The starting design is a 65-residue minibinder directed at D,D-heptose 1,7-bisphosphate phosphatase from Gammaproteobacteria.

Target sequence: MKPIFISRDGVINERIEGGVNHRANLRFIDGSIDAIAALSKKGFTVILVTFQPGLSKGLLDLDEMEAMHATIIDRVETRGGEIEGVFYCPHTKEDHCYCRPPATGLLDVIEMELDCDIRDAFYFCDNEEEAAVATEKGCEPVLCSTGESLRDRIQSLTI

Starting binder: MSEEDKINVIYYRRRGDRDEYTAYLSSGKKVRVTVEDDEIYIEPVKGMSREESERIWEEYREQFR

A model of the two together, with the target as the first chain:
Amino acid sequence: MKPIFISRDGVINERIEGGVNHRANLRFIDGSIDAIAALSKKGFTVILVTFQPGLSKGLLDLDEMEAMHATIIDRVETRGGEIEGVFYCPHTKEDHCYCRPPATGLLDVIEMELDCDIRDAFYFCDNEEEAAVATEKGCEPVLCSTGESLRDRIQSLTI
Amino acid sequence: MSEEDKINVIYYRRRGDRDEYTAYLSSGKKVRVTVEDDEIYIEPVKGMSREESERIWEEYREQFR
Repeated sequence: MKPIFISRDGVINERIEGGVNHRANLRFIDGSIDAIAALSKKGFTVILVTFQPGLSKGLLDLDEMEAMHATIIDRVETRGGEIEGVFYCPHTKEDHCYCRPPATGLLDVIEMELDCDIRDAFYFCDNEEEAAVATEKGCEPVLCSTGESLRDRIQSLTI
Repeated sequence: MSEEDKINVIYYRRRGDRDEYTAYLSSGKKVRVTVEDDEIYIEPVKGMSREESERIWEEYREQFR
């Protein structure tokens, strides 16, 4: 298994202050779906990761989030790719959980559930908190700047 | 301060029209749920009855309406 981690907000779709809390606000970053499909077709196991505190804050309906994730998966499949699945955490900082940054629990669960070595796997994200967690677990974080295409970032790394 | 055994991480997987969820509790226990044709099938994986798993899953769905 060759895992690759793709964070949702700021990488696949545009990050919105306060979260993407309605599917009408889910705006794909140009080339993101194509890039995920291409990674899958190259033999990577593409794993989506996301932290959604809007769930615990009552801002995001679970059905809305699930529809968004199903849409992403279906769009990638239409392009001939495949997503292994989505791992997500619904907590705020005030929940004091062990799954969201700075804690490593989401990646720990992924290692255990998929029985895979995640060391040296690329982890695409848009923020330093996720990058630090990825580094702690031995992944290779790749920070995407605002508006930066996942497709172009992948090209620059010769993946 | 008491700690409750709560859902920490959800693993969502989609295969055709079949949606699969695995909910990981803070204790390390997990609940596996399959949704197909509007039918819900719950399989406790470790240390929980089906009835307990159903209650935990329903509480989760209700919590995040």

The binder's first strand pairs with a target strand, forming backbone hydrogen bonds from binder I10 and Y12 to target Y88 and V86. Its second and third strands reach target E66 and E113, while its helix rests against target L55, S56 and L62. All structures and outcomes here are computed, and none has been tested at the bench. Each round edits the incumbent, the best design so far, and is compared with it.

## Round 1: positions 30 and 64

K to N at position 30 and F to L at position 64 together give a predicted loss. The binder's third strand gives up a salt bridge to target E113. In the helix, the smaller leucine still meets target L55 and L62 but no longer reaches S56 or P90. Either edit could be responsible, and neither is kept.

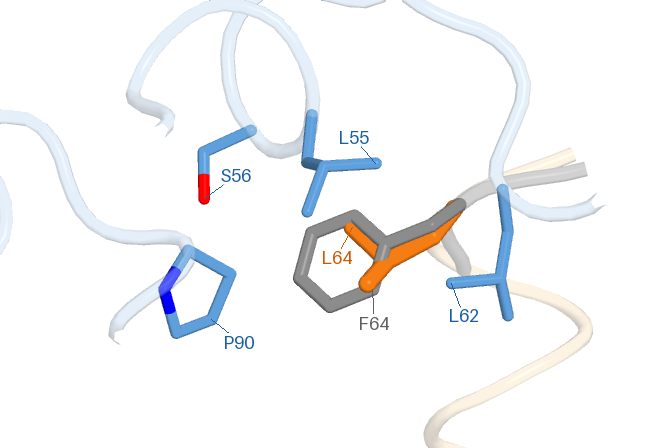
F to L at position 64 near target L55, S56, L62 and P90, with the old side chain gray, the new one orange and target residues blue. These views use one predicted model apiece and draw its polar contacts as dashes; the text follows the consensus of the predictions, so the two can differ.

## Round 2: position 11

Y to I at position 11 leaves computed binding about level. This first-strand residue still touches target F87 and E113, but loses L114 and its hydrogen bond to E84. New salt bridges, from binder R13 to target E113 and binder R14 to target E77, may compensate. The incumbent stays.

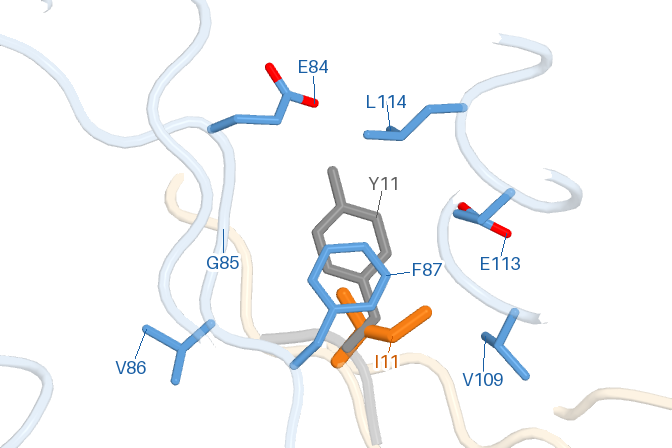
Y to I at position 11, with target E84, F87, E113 and L114.

## Round 3: position 21

Y to R at position 21 comes out behind in the prediction and is dropped. The second-strand tyrosine lies against target E66, and arginine adds a salt bridge there. However, binder R61 loses its own bridge to E66, and both it and binder F64 lose side-chain contact with target L62. The arginines may be competing for one carboxylate, unsettling the helix.

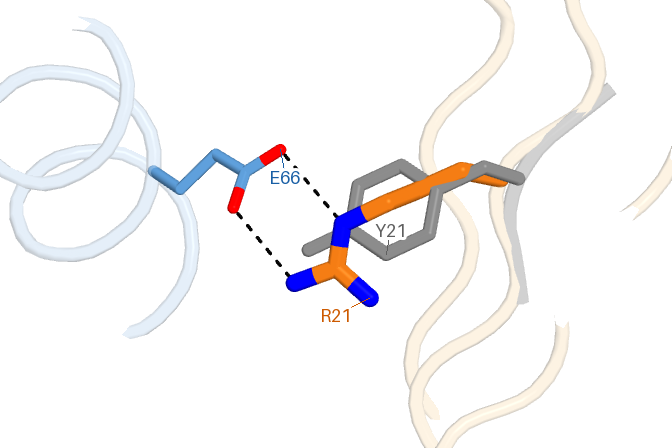
Y to R at position 21, beside target E66.

## Round 4: positions 10 and 11

I to V at position 10 with Y to R at position 11 makes little predicted difference. Valine preserves the strand pairing with target Y88 but falls short of P90. Arginine forms salt bridges to target E84 and E113 and stays against F87, while losing L114. Charge pairing may offset the lost nonpolar contact, and the incumbent is unchanged.

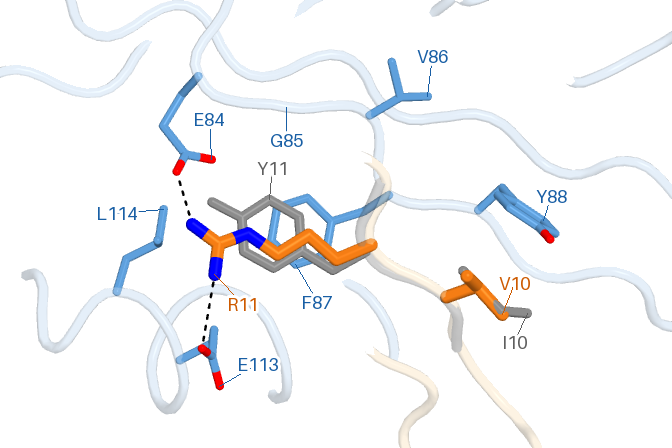
I to V at position 10 and Y to R at position 11, with target E84, F87, Y88 and E113.

## Round 5: positions 32 and 61

Computed binding holds steady after R to K at position 32 and R to Q at position 61. On the third strand, lysine fails to maintain the salt bridge to target E113. In the helix, glutamine gives up those to target D63 and E66 and only grazes L62. These bridges appear dispensable here, perhaps because water competes for exposed charges. Neither edit is adopted.

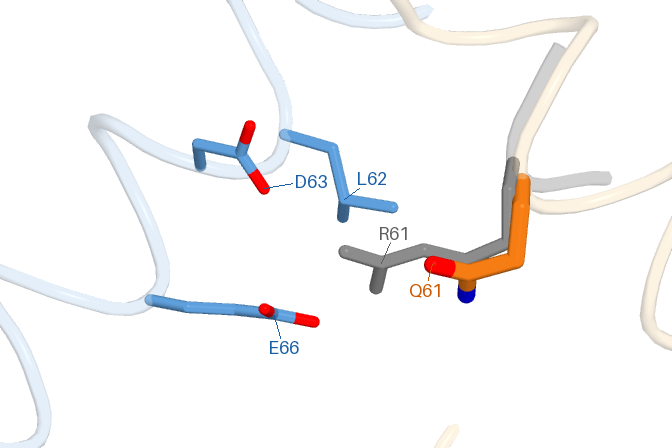
R to Q at position 61, with target L62, D63 and E66.

## Round 6: positions 7 and 13

I to Y at position 7, combined with R to K at position 13, is expected to hurt. The binder loop loses its backbone hydrogen bond to target H91, and the tyrosine lies against target G105 instead. Lysine preserves the first strand's salt bridge to target E84. That makes the loop the likelier cause, though the edits are not separated. Both are discarded.

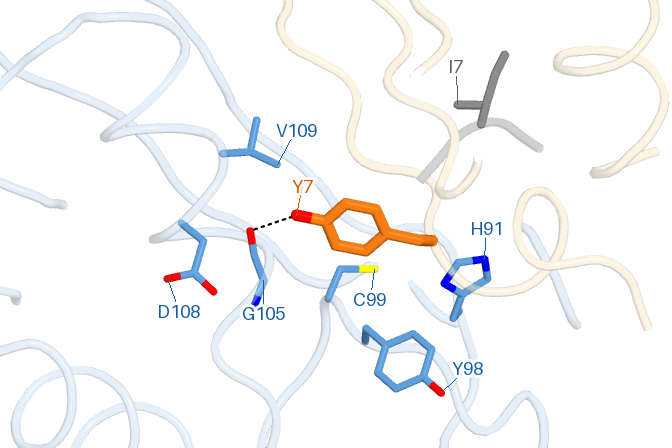
I to Y at position 7, with the old binder laid onto the new pose, near target H91, G105 and V109.

## Round 7: position 7

With I to V at position 7, computed binding goes up. Isoleucine's link to target H91 is a backbone hydrogen bond, whereas the slightly smaller valine only brushes that residue. Binder V9 also loses touch with target F87, so the contacts do not explain the gain. V7 joins the incumbent.

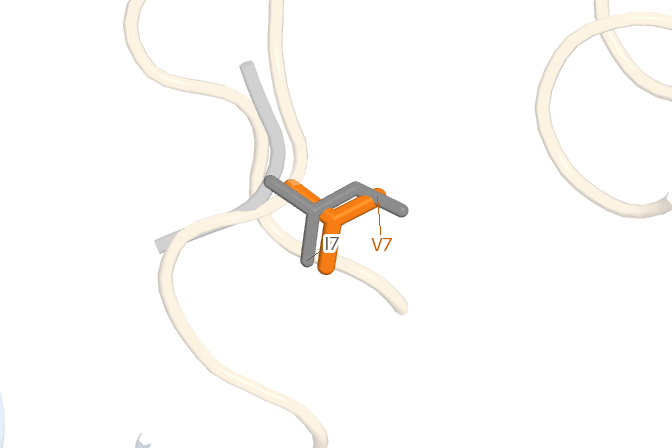
I to V at position 7, with no target residue close enough to be drawn.

## Round 8: positions 24 and 64

Y to F at position 24 and F to Y at position 64 come out ahead in the prediction. On the second strand, phenylalanine stays against target V109 and E113 but loses the hydrogen bond to E113. In the helix, tyrosine adds a hydrogen bond to target S56 and retains L55 and P90, though it now holds L62 only through the backbone. The new bond is a plausible contributor, but the credit belongs to the pair. Both edits are carried forward.

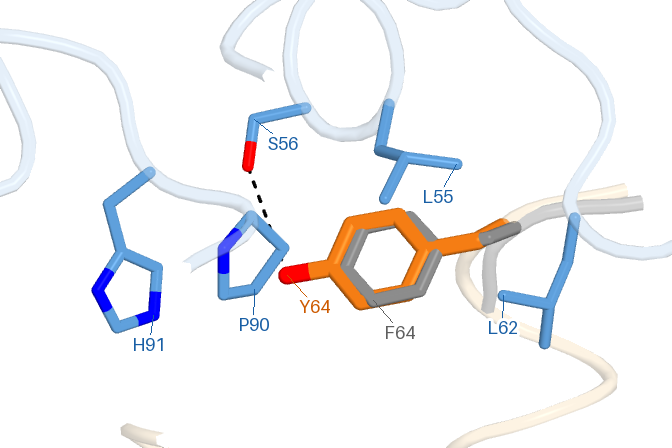
F to Y at position 64, with target L55, S56, L62 and P90.

## Round 9: positions 12 and 14

A large predicted loss follows Y to F at position 12 and R to L at position 14, both in the first strand. Phenylalanine keeps tyrosine's contacts with target H69, I73 and V86. Leucine still meets target A70 and I73 but cannot form arginine's salt bridge to D74, and neighboring binder R15 loses hold of target E82 and I83. This end of the strand seems to loosen, and the pair is set aside.

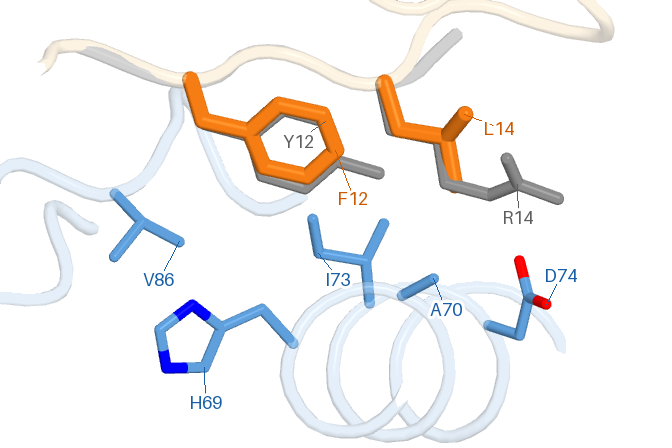
Y to F at position 12 and R to L at position 14, with target H69, A70, I73, D74 and V86.

## Round 10: positions 8 and 12

N to D at position 8 with Y to F at position 12 is about even in the prediction. At the start of the first strand, aspartate remains against target H91 and C99 but loses Y98, including a hydrogen bond. Phenylalanine again reproduces tyrosine's contacts, suggesting that the hydroxyl at position 12 matters little. The incumbent stands.

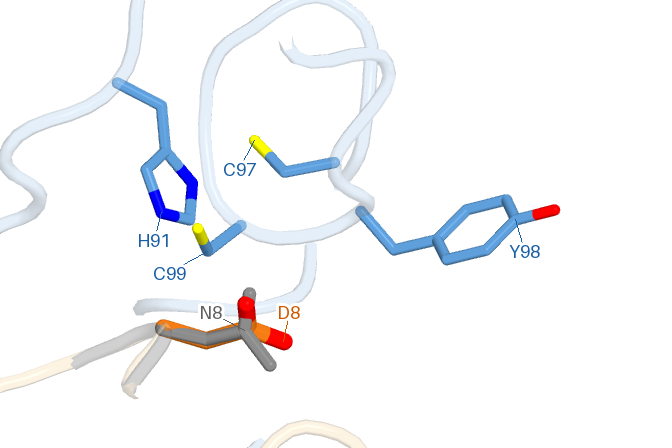
N to D at position 8, with target H91, Y98 and C99.

## Round 11: positions 11 and 61

Computed binding goes down with Y to H at position 11 and R to D at position 61. Histidine keeps target F87 and the hydrogen bond to E84 but loses E113 and L114. Aspartate replaces the salt bridges to target D63 and E66 with a like charge that may repel them, although binder R65 now pairs with E66. The blame cannot be divided, and neither edit is retained.

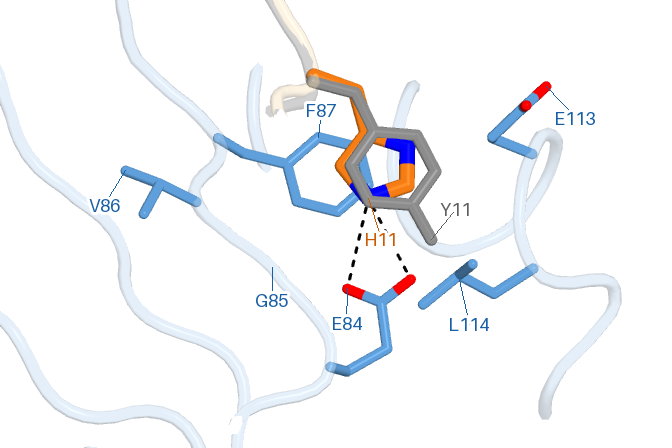
Y to H at position 11, with target E84, F87, E113 and L114.

## Round 12: position 14

R to L at position 14, alone, is expected to hurt. Contact with target A70 and I73 survives, but the salt bridge to D74 goes, and binder K6 lets go of target H91 and D95. Arginine probably suits this site by offering both a nonpolar stem and a charged tip, so it stays. The loss is smaller than in round 9, a difference the contacts do not clearly explain.

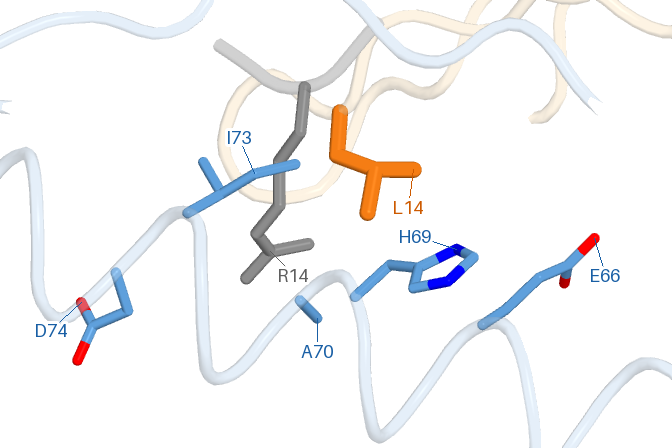
R to L at position 14, with target A70, I73 and D74.

## Round 13: position 8

By itself, N to D at position 8 brings no real predicted change. As before, target Y98 is lost while H91 and C99 remain, and binder V9 regains target F87. The hydrogen bond to Y98 therefore looks optional. The incumbent keeps its asparagine.

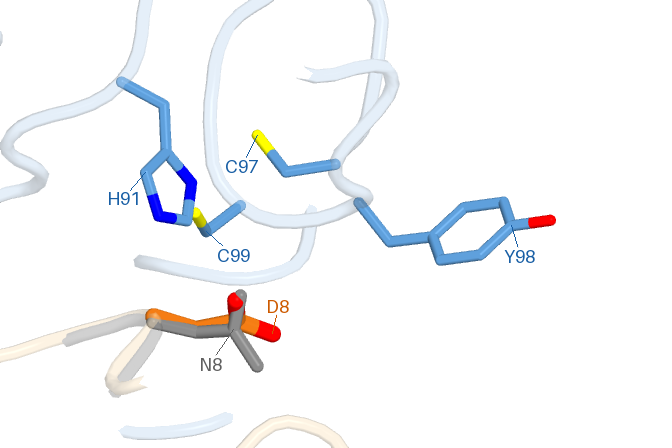
N to D at position 8, beside target H91, C97, Y98 and C99.

## Round 14: position 12

Y to W at position 12 ties with the incumbent in the prediction and is not adopted. The larger ring keeps target H69 and V86, gains E66 and A70, and leaves I73. Binder R14 meanwhile loses its contact with target A70 and I73, so the extra bulk seems only to redistribute contact along this target helix.

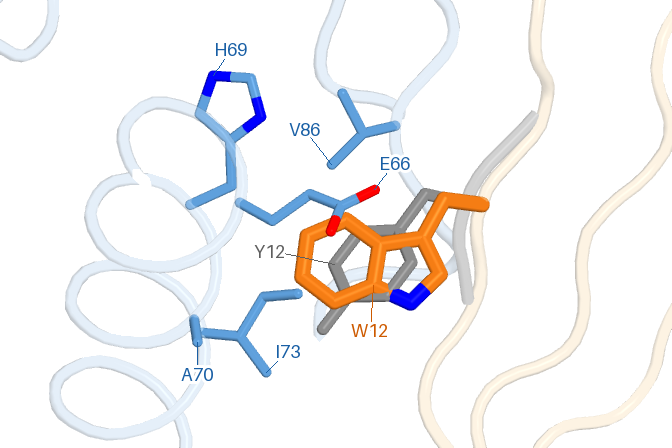
Y to W at position 12, with target E66, H69, A70, I73 and V86.

## Round 15: positions 6 and 11

K to R at position 6 with Y to R at position 11 is expected to be neutral. In the loop, R6 keeps lysine's contacts with target H91 and the D95 backbone and adds C97. R11 again trades target L114 for salt bridges to E84 and E113, but binder R15 loses its bridge to E84, which may cancel any benefit. The incumbent remains.

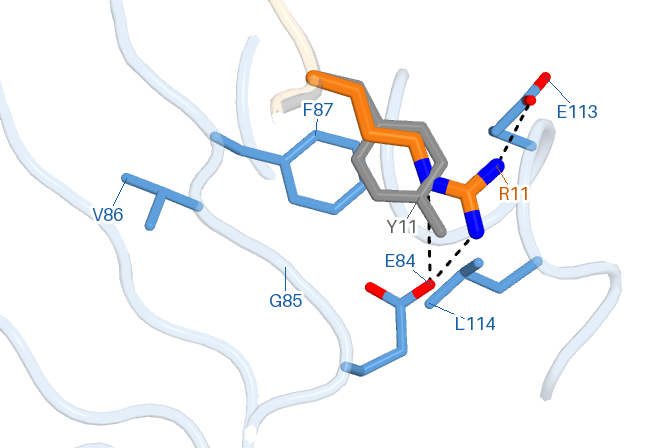
Y to R at position 11, with target E84, F87, E113 and L114.

## Round 16: position 61

R to Y at position 61 gives a predicted loss and is not kept. Tyrosine stays against target L62 but replaces the salt bridges to D63 and E66 with hydrogen bonds, while binder K6 loses target H91 and D95. Since glutamine is tolerated in round 5, lost charge is unlikely to be the whole explanation; the rigid ring may shift how the binder sits.

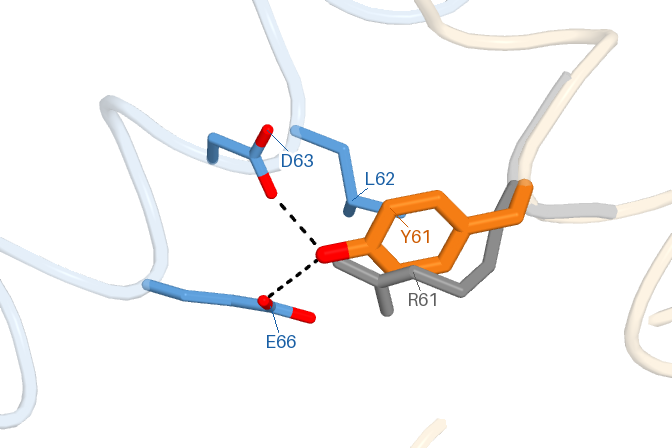
R to Y at position 61, with target L62, D63 and E66.

## What the predictions favor

The best design comes from round 8. It carries V7, F24 and Y64 and shows a large predicted gain over the start, with a confidently modelled interface.

Final binder: MSEEDKVNVIYYRRRGDRDEYTAFLSSGKKVRVTVEDDEIYIEPVKGMSREESERIWEEYREQYR

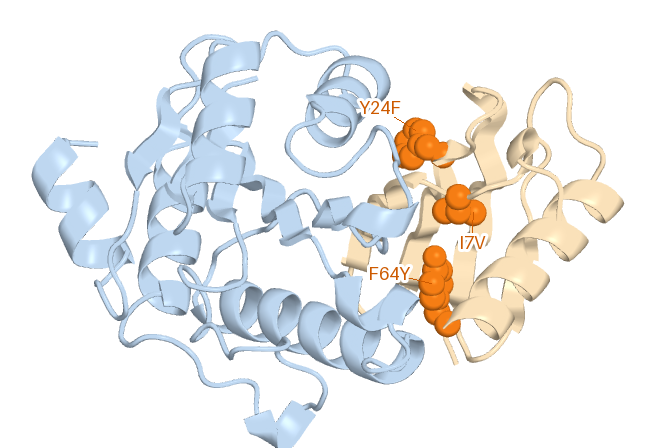
The final complex, with the target pale blue, the binder pale orange and the side chains that differ from the start as orange spheres.

The predictions favor a first strand that pairs with target V86 and Y88 through binder positions 12 and 10. Position 12 accepts each aromatic ring tried. Position 11 tolerates tyrosine, isoleucine or arginine against target F87, and position 8 takes asparagine or aspartate. Position 14 prefers arginine, which spans target A70, I73 and D74.

Around that strand, the favored combination is a compact valine at position 7, phenylalanine at 24 against target V109, and tyrosine at 64 reaching target L55, S56 and P90. The last two are supported only as a pair.

The predictions argue against leucine at 14, tyrosine at 61, and an arginine at 21 that may compete for target E66. Less certainly, because each is tested only in a pair, they discourage tyrosine at 7, lysine at 13, histidine at 11, asparagine at 30, aspartate at 61 and leucine at 64. Extra salt bridges to this acidic surface do not reliably raise computed binding, especially when a neighboring binder residue gives one up.